The target was a DUF2188 domain-containing protein from Alphaproteobacteria, possibly a single domain of it, and the binder was an antibody Fv with a heavy chain (HC) and a light chain (LC). All structures and effects on binding described here were computed, and none was tested experimentally.

Target sequence: MPRFEIIYSDEPTSRALSSDSVVARNRIDAADKAMAGLKYAQLQNGAKCYRVIDGHGMVVTRGPKDAARVDT

Starting design: VH: QVQLQQPGAELVKPGASVRLSCKASGYTFTSYQMYWVRQRPGQGLQSIGGIDPLDGSTNFNERFKTKATLTVDKSSSIAYLQLNSLTSEDSAVYYCTRLSLEDAIGAFDYWGQGTLVTVSA VL: DIQMTQTTSSLSASLGDRVTISCRASQDIDNDLNWYQQKPDGTVKLLIYYANNLQSGVSSRFSGSGSGTDYSLTIKNLEQEDIATYFCQQNDDYPYTFGGGTKLEIK

The predicted pose of the binder on its target:
Amino acid sequence: MPRFEIIYSDEPTSRALSSDSVVARNRIDAADKAMAGLKYAQLQNGAKCYRVIDGHGMVVTRGPKDAARVDT
Amino acid sequence: QVQLQQPGAELVKPGASVRLSCKASGYTFTSYQMYWVRQRPGQGLQSIGGIDPLDGSTNFNERFKTKATLTVDKSSSIAYLQLNSLTSEDSAVYYCTRLSLEDAIGAFDYWGQGTLVTVSA
Amino acid sequence: DIQMTQTTSSLSASLGDRVTISCRASQDIDNDLNWYQQKPDGTVKLLIYYANNLQSGVSSRFSGSGSGTDYSLTIKNLEQEDIATYFCQQNDDYPYTFGGGTKLEIK
Repeated sequence: MPRFEIIYSDEPTSRALSSDSVVARNRIDAADKAMAGLKYAQLQNGAKCYRVIDGHGMVVTRGPKDAARVDT
Repeated sequence: QVQLQQPGAELVKPGASVRLSCKASGYTFTSYQMYWVRQRPGQGLQSIGGIDPLDGSTNFNERFKTKATLTVDKSSSIAYLQLNSLTSEDSAVYYCTRLSLEDAIGAFDYWGQGTLVTVSA
Repeated sequence: DIQMTQTTSSLSASLGDRVTISCRASQDIDNDLNWYQQKPDGTVKLLIYYANNLQSGVSSRFSGSGSGTDYSLTIKNLEQEDIATYFCQQNDDYPYTFGGGTKLEIK
């Protein structure tokens, strides 16, 4: 299964407050794992958002839904 | 409103290079990846590659890795596709399109009108 | 690369009809499948994302269904403005790939 990096942050594109590395089936499975990890990150450093980065270095998903929205 | 503006056409000679522009407006440019999609006459859509304007990271379809270069100008909100060593096989419409990752979306939610590139002697 | 197949390259239907356009992926893509409309003038817009979610501003006459490797776009109550080519696209793994398209004509 591919490996993904997860960045936890205050805002959708801001610097990392913490990060993690997970193995997941795809970007959607990785997002589920990132949501679970966000709870812990929130307690440790106040993170509100996650973004998931694939093995090519590209962001492939982000959340949570409302926190990831930046154009409204 | 989100808009992606592209010039309508480019006429170029074989062996030359061309740089196609895509001017973004109506959203935060650095928050969405920009992808480029080619459509040859009478054919379907083919992804060329994408760029994250935040950090300049790129992802290429292997078929285009040596043909294409992707860059951005963050201050003017413009994405660029440069095509090198043009041949008649490169004659096509080239679209820019924005990748949305919000709300479990992984989809190209806004498209430019496309630039018709014609490679002719 | 994940290959996307639309076996019907063109189809003809009457105003008011219901049509279904099929798309098959070469592997399970976990509903990570989108549908686009390309008008004759070349204008492209997103219709459906993540298999069955209607994009904002798109008519409820469009709907998506399917799972695994097999997906469909349904257009009900066909209107003249539905003359277009329809493409599926997978977003599960890079390179993101499109089906060959299905051209819809109104007879």

Numbering runs sequentially along each chain, without an antibody numbering scheme. Binder residues are marked HC or LC, and unmarked residues belong to the target.

In the starting model, the heavy chain lay along the target's M58 to R62 stretch. HC Q33 and HC N59 rested on M58, HC L101 covered V59 to T61, and HC L54 met T13. Further along, HC E102 paired with R69 and HC R98 with D71. The light chain faced R25 to I28, with salt bridges from LC D30 to R25 and from LC D32 to R27, and with LC Y50 against I28. This design was the first baseline, the best so far, on which variants were built and against which they were judged.

## Variant 1: HC 52

Changing D to M at position 52 of the HC gave a large predicted loss. The aspartate in CDR-H2 had only grazed target M58 and V59, and methionine made no lasting contact. So small a change in contacts did not explain the result. The short, polar side chain may have helped shape the loop.

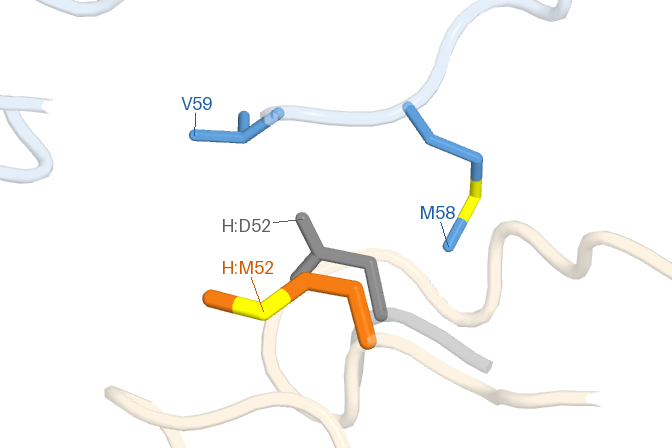
HC D to M at position 52 near target M58 and V59, with the old side chain in gray, the new one in orange and target residues in blue. Each close-up shows one of several predicted models, with close polar atoms joined by dashes; the discussion ignores those that don't recur across predictions.

## Variant 2: HC 35 and LC 50

This variant combined Y to F at HC position 35 with Y to I at LC position 50, and it came out behind in the prediction. HC F35 lost the tyrosine's faint contact with M58. LC I50 only skimmed R27 and I28, where the larger ring had rested on I28. New backbone hydrogen bonds from CDR-H3 to T61 and R62 did not compensate, and either mutation could have been responsible.

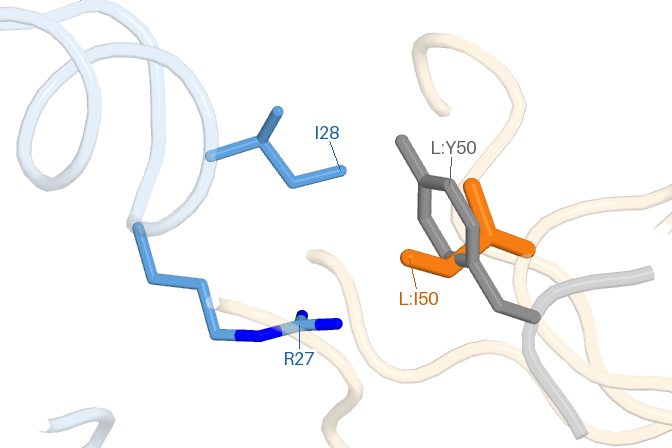
LC Y to I at position 50, beside target R27 and I28.

## Variant 3: HC 54

L to M at HC position 54 left predicted affinity about the same. Both side chains lay against target T13, while HC L101 lost its packing with T61. One medium-sized hydrophobic residue apparently served as well as the other, and the baseline stayed.

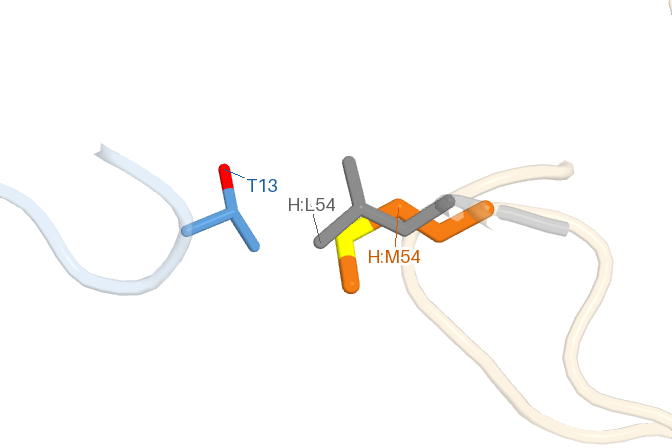
HC L to M at position 54, next to target T13.

## Variant 4: HC 105

Replacing I with R at HC position 105 was expected to reduce affinity. The isoleucine in CDR-H3 had brushed target R27. The arginine formed a backbone hydrogen bond to R27 but brought a positive charge close to K65. Repulsion on this already basic surface probably outweighed the new bond.

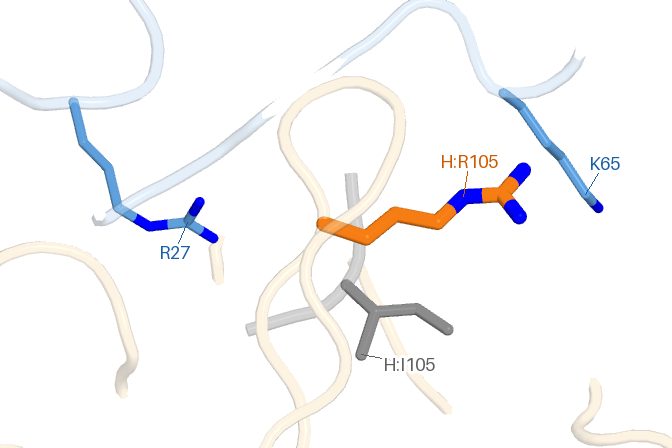
HC I to R at position 105, with target R27 and K65.

## Variant 5: HC 27 and HC 57

Y to H at position 27 and S to N at position 57, both in the HC, made little difference to the prediction. HC H27 gave up a marginal contact with D71, while HC N57 reached the backbone of target G57 with a hydrogen bond. Elsewhere, HC L101 gained a backbone bond to R62 and LC N91 lost one to R27. These small changes may have cancelled out.

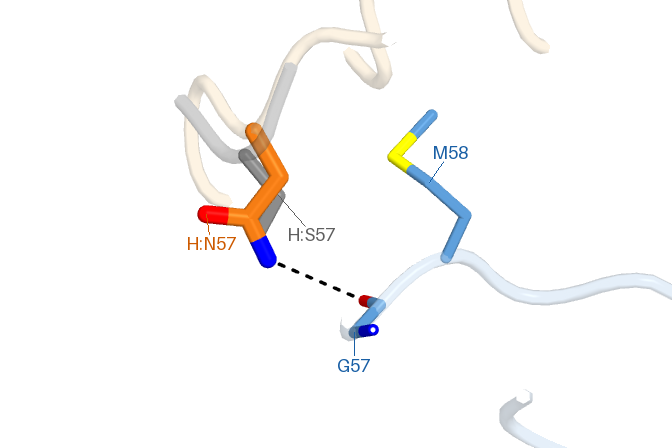
HC S to N at position 57, near target G57 and M58.

## Variant 6: HC 28 and LC 32

A predicted loss followed from pairing T to I at HC position 28 with D to S at LC position 32. HC T28 had scarcely reached V70, and isoleucine found no stable partner. LC S32 kept a hydrogen bond to R27 but could not form the aspartate's salt bridge. The missing charge pair was a plausible cause, although the mutations were not separated.

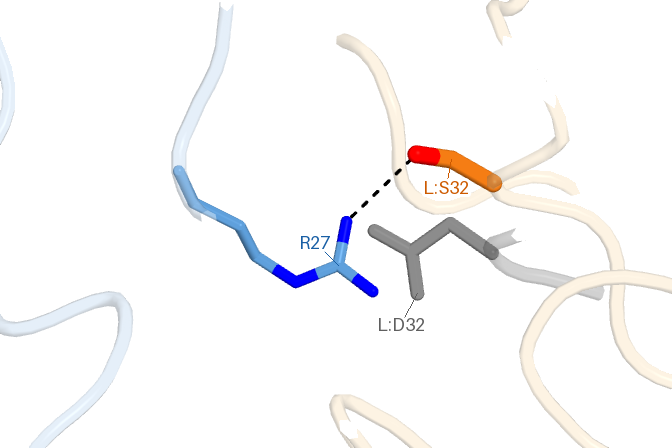
LC D to S at position 32, facing target R27.

## Variant 7: HC 104

With A to D at HC position 104, the prediction held level. Alanine had lightly touched target R27, and aspartate lightly touched R27 and I28. No salt bridge formed, which suggested that an acid needs the right geometry to profit from a nearby arginine.

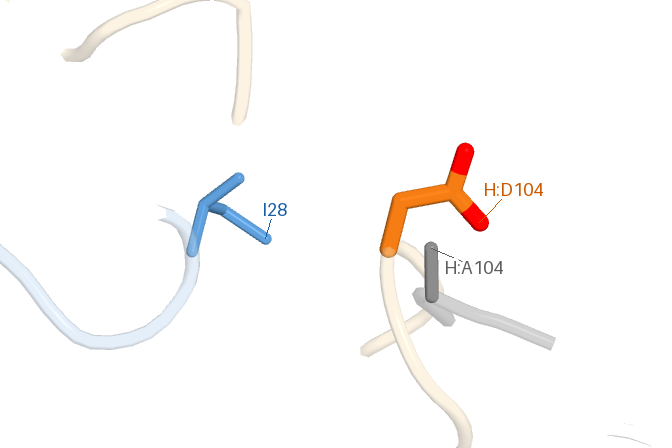
HC A to D at position 104, beside target I28.

## Variant 8: HC 35 and HC 54

The HC mutations Y to N at position 35 and L to M at position 54 together produced no clear change in predicted binding. HC N35 dropped the weak contact with M58, and HC M54 sat on T13 as leucine had. Since the methionine alone had been neutral, the ring at HC 35 appeared dispensable.

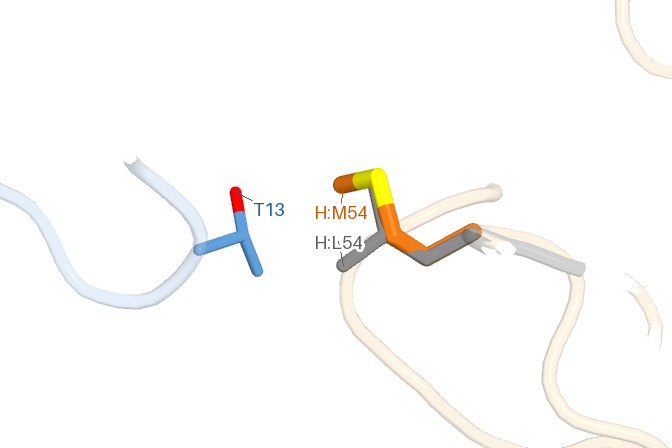
HC L to M at position 54, shown with target T13.

## Variant 9: HC 33 and LC 30

Q to A at HC position 33, made with D to I at LC position 30, was expected to reduce affinity. HC Q33 had lain against M58 and hydrogen-bonded to the V59 backbone, whereas alanine hardly reached M58. LC I30 lost both the salt bridge to R25 and the hydrogen bond to N26. Each mutation removed specific polar contacts, so either could have contributed, and new contacts from HC Y32 to R62 did not make up the difference.

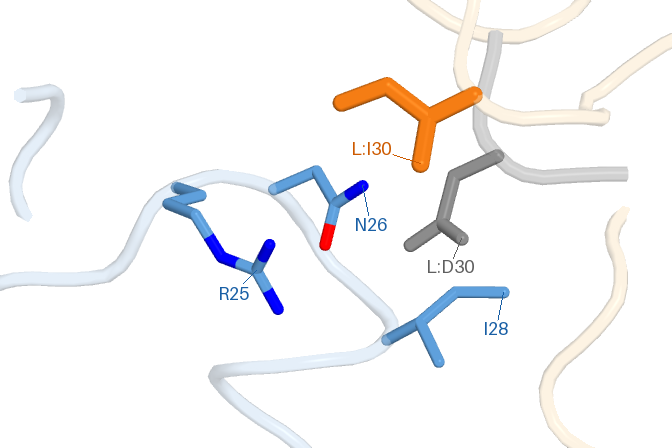
LC D to I at position 30, with target R25, N26 and I28.

## Variant 10: HC 54 and LC 50

Combining L to M at HC position 54 with Y to N at LC position 50 gave a predicted gain. HC M54 kept the contact with T13, while LC N50 left I28 and had no persistent target contact. In CDR-H3, HC L101 and HC A104 gained backbone hydrogen bonds to R62 and T61, and HC E102 settled against K65.

The methionine had been neutral alone, which pointed to LC N50 or to the combination. A smaller polar residue may have let CDR-H3 seat better, but the same backbone bonds had appeared in variant 2, so they were not a full explanation. Both mutations entered the baseline.

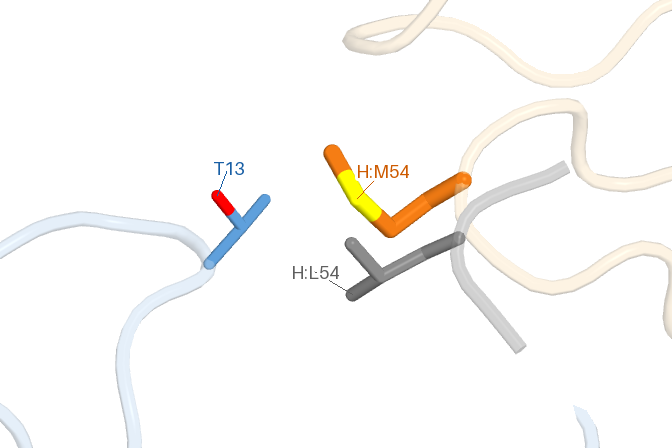
HC L to M at position 54, against target T13.

## Variant 11: HC 33 and HC 54

Q to A at position 33 and the reversion of M to L at position 54, both in the HC, came out far behind in the prediction. HC A33 lost the contacts with M58 and the V59 backbone, and HC L54 no longer held T13. Leucine had reached T13 in the starting design, so removing the glutamine may have loosened this whole side of the interface.

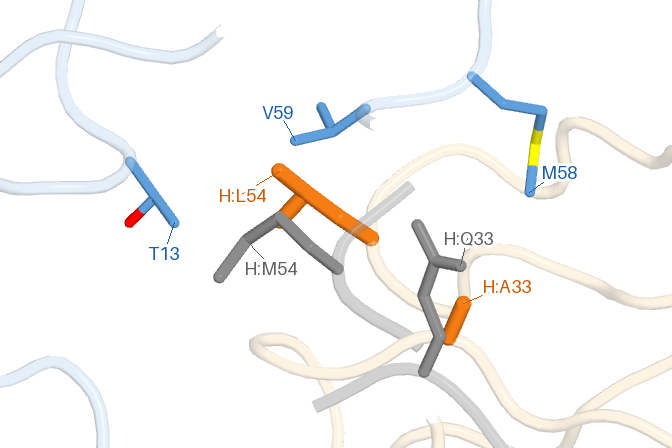
HC Q to A at position 33 and M to L at position 54, with target T13, M58 and V59.

## Variant 12: LC 32 and LC 92

Two LC mutations, D to S at position 32 and D to N at position 92, led to a predicted loss. LC S32 exchanged the salt bridge to R27 and packing on I28 for a hydrogen bond to R27. LC N92 preserved the hydrogen bond to N26. Removing two negative charges beside a basic patch probably weakened the attraction, even with a new bond from LC N50 to R27.

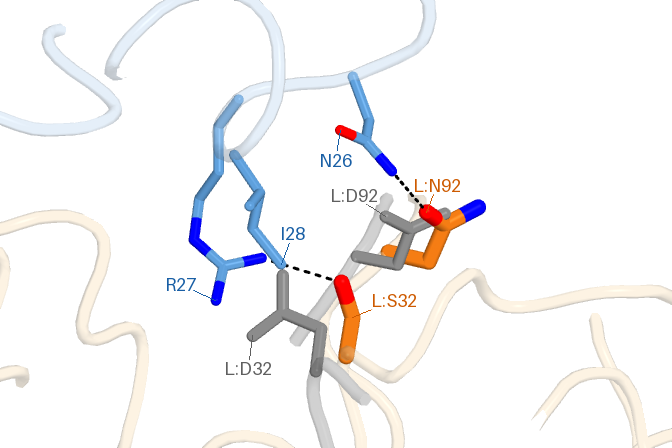
LC D to S at position 32 and D to N at position 92, near target N26, R27 and I28.

## Variant 13: HC 33 and HC 102

Q to Y at HC position 33 together with E to Q at HC position 102 brought a large predicted loss. In the baseline, HC Q33 had engaged M58 and V59, and HC E102 had lain against R62 and K65. The variant could not be placed reliably on the target, so its contacts were unknown. Tyrosine may have been too bulky at HC 33, though the lost charge could also have mattered.

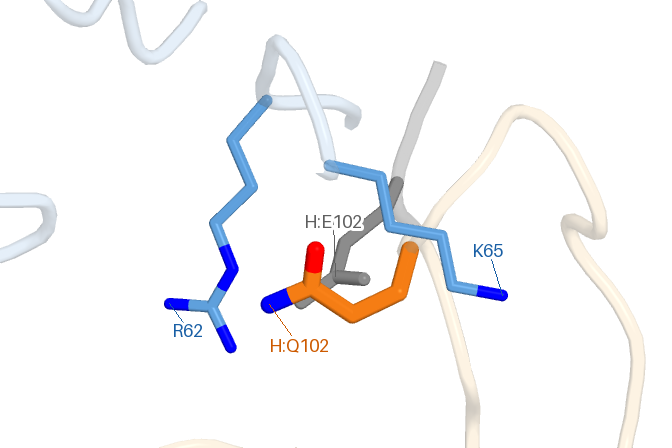
HC E to Q at position 102 with target R62 and K65, the variant overlaid on the earlier design's pose.

## Variant 14: HC 31 and LC 32

S to Y at HC position 31 with D to F at LC position 32 was expected to enhance affinity. HC Y31 kept the backbone hydrogen bond to R62 and added packing against P12, T13 and A68. LC F32 gave up the salt bridge but spread across N26, R27 and I28. HC M54 also reached R51, while HC D103 lost its hold on R62, P64 and K65.

An aromatic face can lie along an arginine side chain, which may be why phenylalanine could stand in for aspartate when both serine variants had fallen behind. Neither ring was tried alone, and both were carried forward.

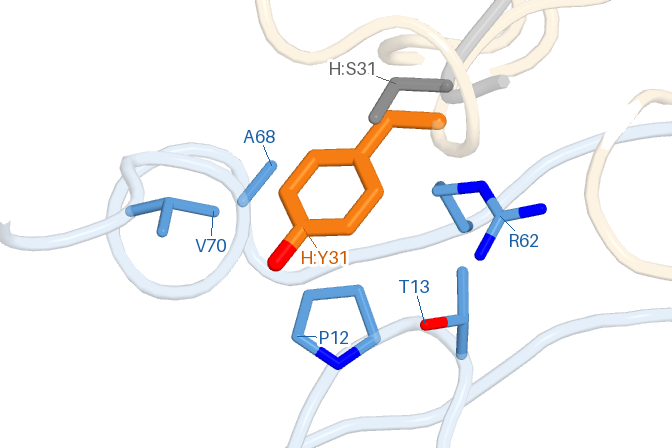
HC S to Y at position 31, among target P12, T13, R62, A68 and V70.

## Variant 15: HC 102

The single mutation E to W at HC position 102 came out ahead in the prediction. Glutamate had by now only loose contact with T61, R62 and K65. Tryptophan fitted against P12, the R62 to K65 stretch, A68 and V70, and HC D103 regained hydrogen bonds to the backbone of R62 and K65. HC Y31 lost its contacts with R62 and A68.

The broad indole ring probably suited the nonpolar surface offered by the prolines, alanine, valine and the carbon stems of the basic residues. This variant became the baseline.

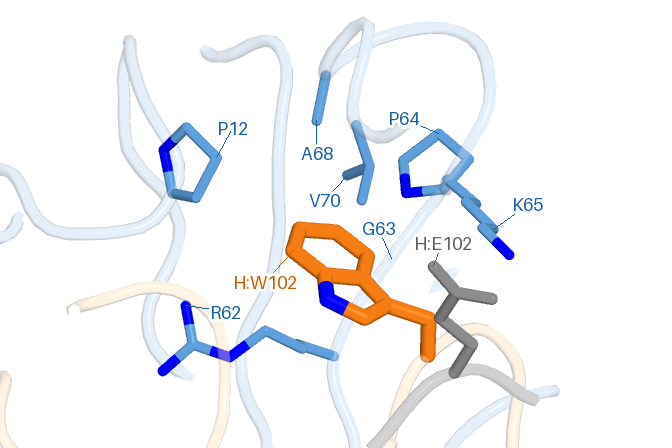
HC E to W at position 102, with target P12, R62, G63, P64, K65, A68 and V70.

## Variant 16: LC 91

Predicted affinity barely moved with N to Y at LC position 91. The backbone hydrogen bond to target R27 remained, and ring packing replaced the side-chain bond. HC A104 lost its bond to R27 and LC D30 its bond to N26, so the added bulk seemed only to trade contacts. The mutation was not kept.

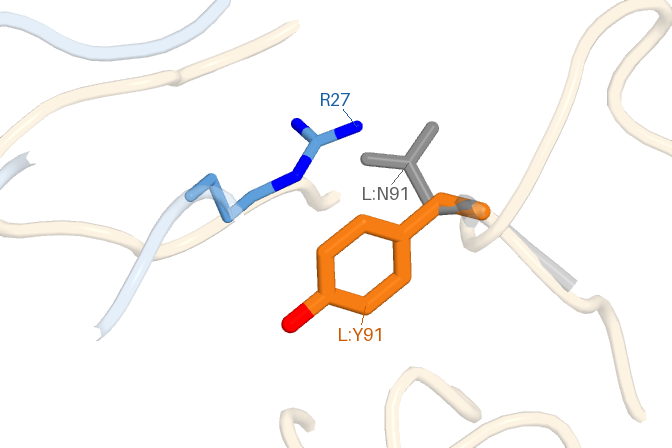
LC N to Y at position 91, beside target R27.

## Variant 17: HC 57

S to G at HC position 57 was neutral in the prediction. Serine had skirted target G57 and M58, and glycine stayed faintly in touch with M58, while HC N59 lost its packing there. Together with variant 5, this suggested a tolerant position at the rim of the interface.

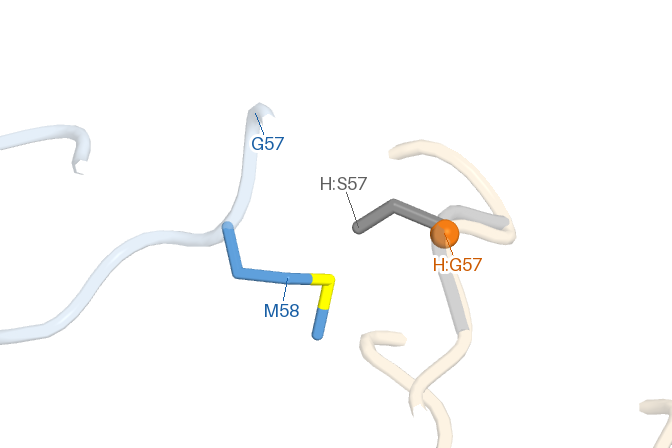
HC S to G at position 57, near target G57 and M58.

## Variant 18: HC 104 and LC 32

A to N at HC position 104 and F to Y at LC position 32 finished about even with the baseline in the prediction. HC N104 stayed on I28 and added a side-chain hydrogen bond to T61, but lost the backbone bond to R27. LC Y32 hydrogen-bonded to R27 while still covering R27 and I28. The salt bridge from LC D30 to R25 disappeared, as did bonds from LC N91 to R27 and LC Y94 to D54, apparently offsetting the additions.

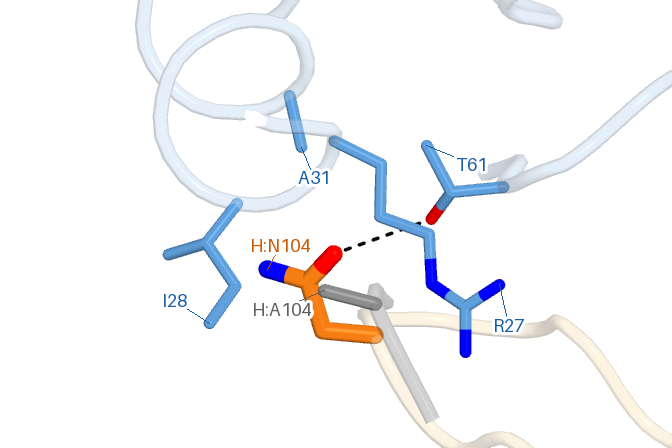
HC A to N at position 104, with target R27, I28, A31 and T61.

## The resulting design

Variant 15 was the best design overall, with a confidently modelled interface and a large predicted gain over the start. It carried HC Y31, HC M54, HC W102, LC N50 and LC F32.

Final design: VH: QVQLQQPGAELVKPGASVRLSCKASGYTFTYYQMYWVRQRPGQGLQSIGGIDPMDGSTNFNERFKTKATLTVDKSSSIAYLQLNSLTSEDSAVYYCTRLSLWDAIGAFDYWGQGTLVTVSA VL: DIQMTQTTSSLSASLGDRVTISCRASQDIDNFLNWYQQKPDGTVKLLIYNANNLQSGVSSRFSGSGSGTDYSLTIKNLEQEDIATYFCQQNDDYPYTFGGGTKLEIK

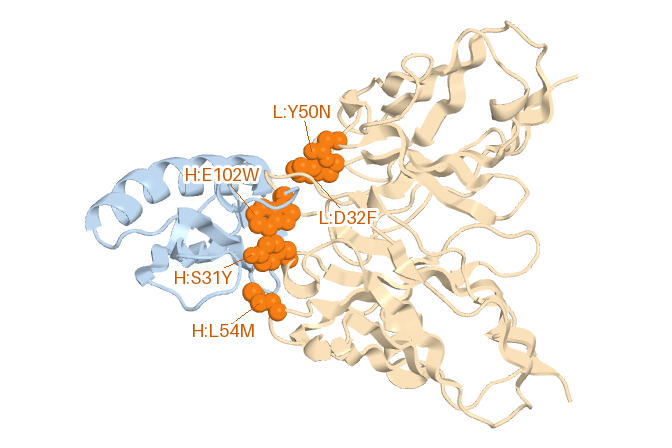
The whole final complex, with the target in pale blue, the binder in pale orange and the side chains that differ from the start as orange spheres.

## What the predictions favored

The predictions favored aromatic packing around a core of backbone hydrogen bonds. The clearest case was tryptophan at HC 102, covering P12, R62 to K65, A68 and V70. Tyrosine at HC 31, on P12 and T13, and phenylalanine at LC 32, on N26 to I28, were favored as a pair. HC L101, HC D103 and HC A104 held CDR-H3 to the target through backbone bonds around T61, R62 and K65. Methionine at HC 54 and a small polar residue at LC 50 were also favored together.

The polar residues worth keeping were HC Q33, bonded to the V59 backbone, HC D52 despite its slight contact, and probably LC D30, paired with R25. HC 35, HC 57, HC 104 and LC 91 tolerated some substitutions without predicted benefit. The predictions argued against a positive charge at HC 105 near K65 and against methionine at HC 52. On the evidence of paired mutations, they also disfavored alanine or tyrosine at HC 33, and removing the acid at LC 32 without supplying a ring to cover R27.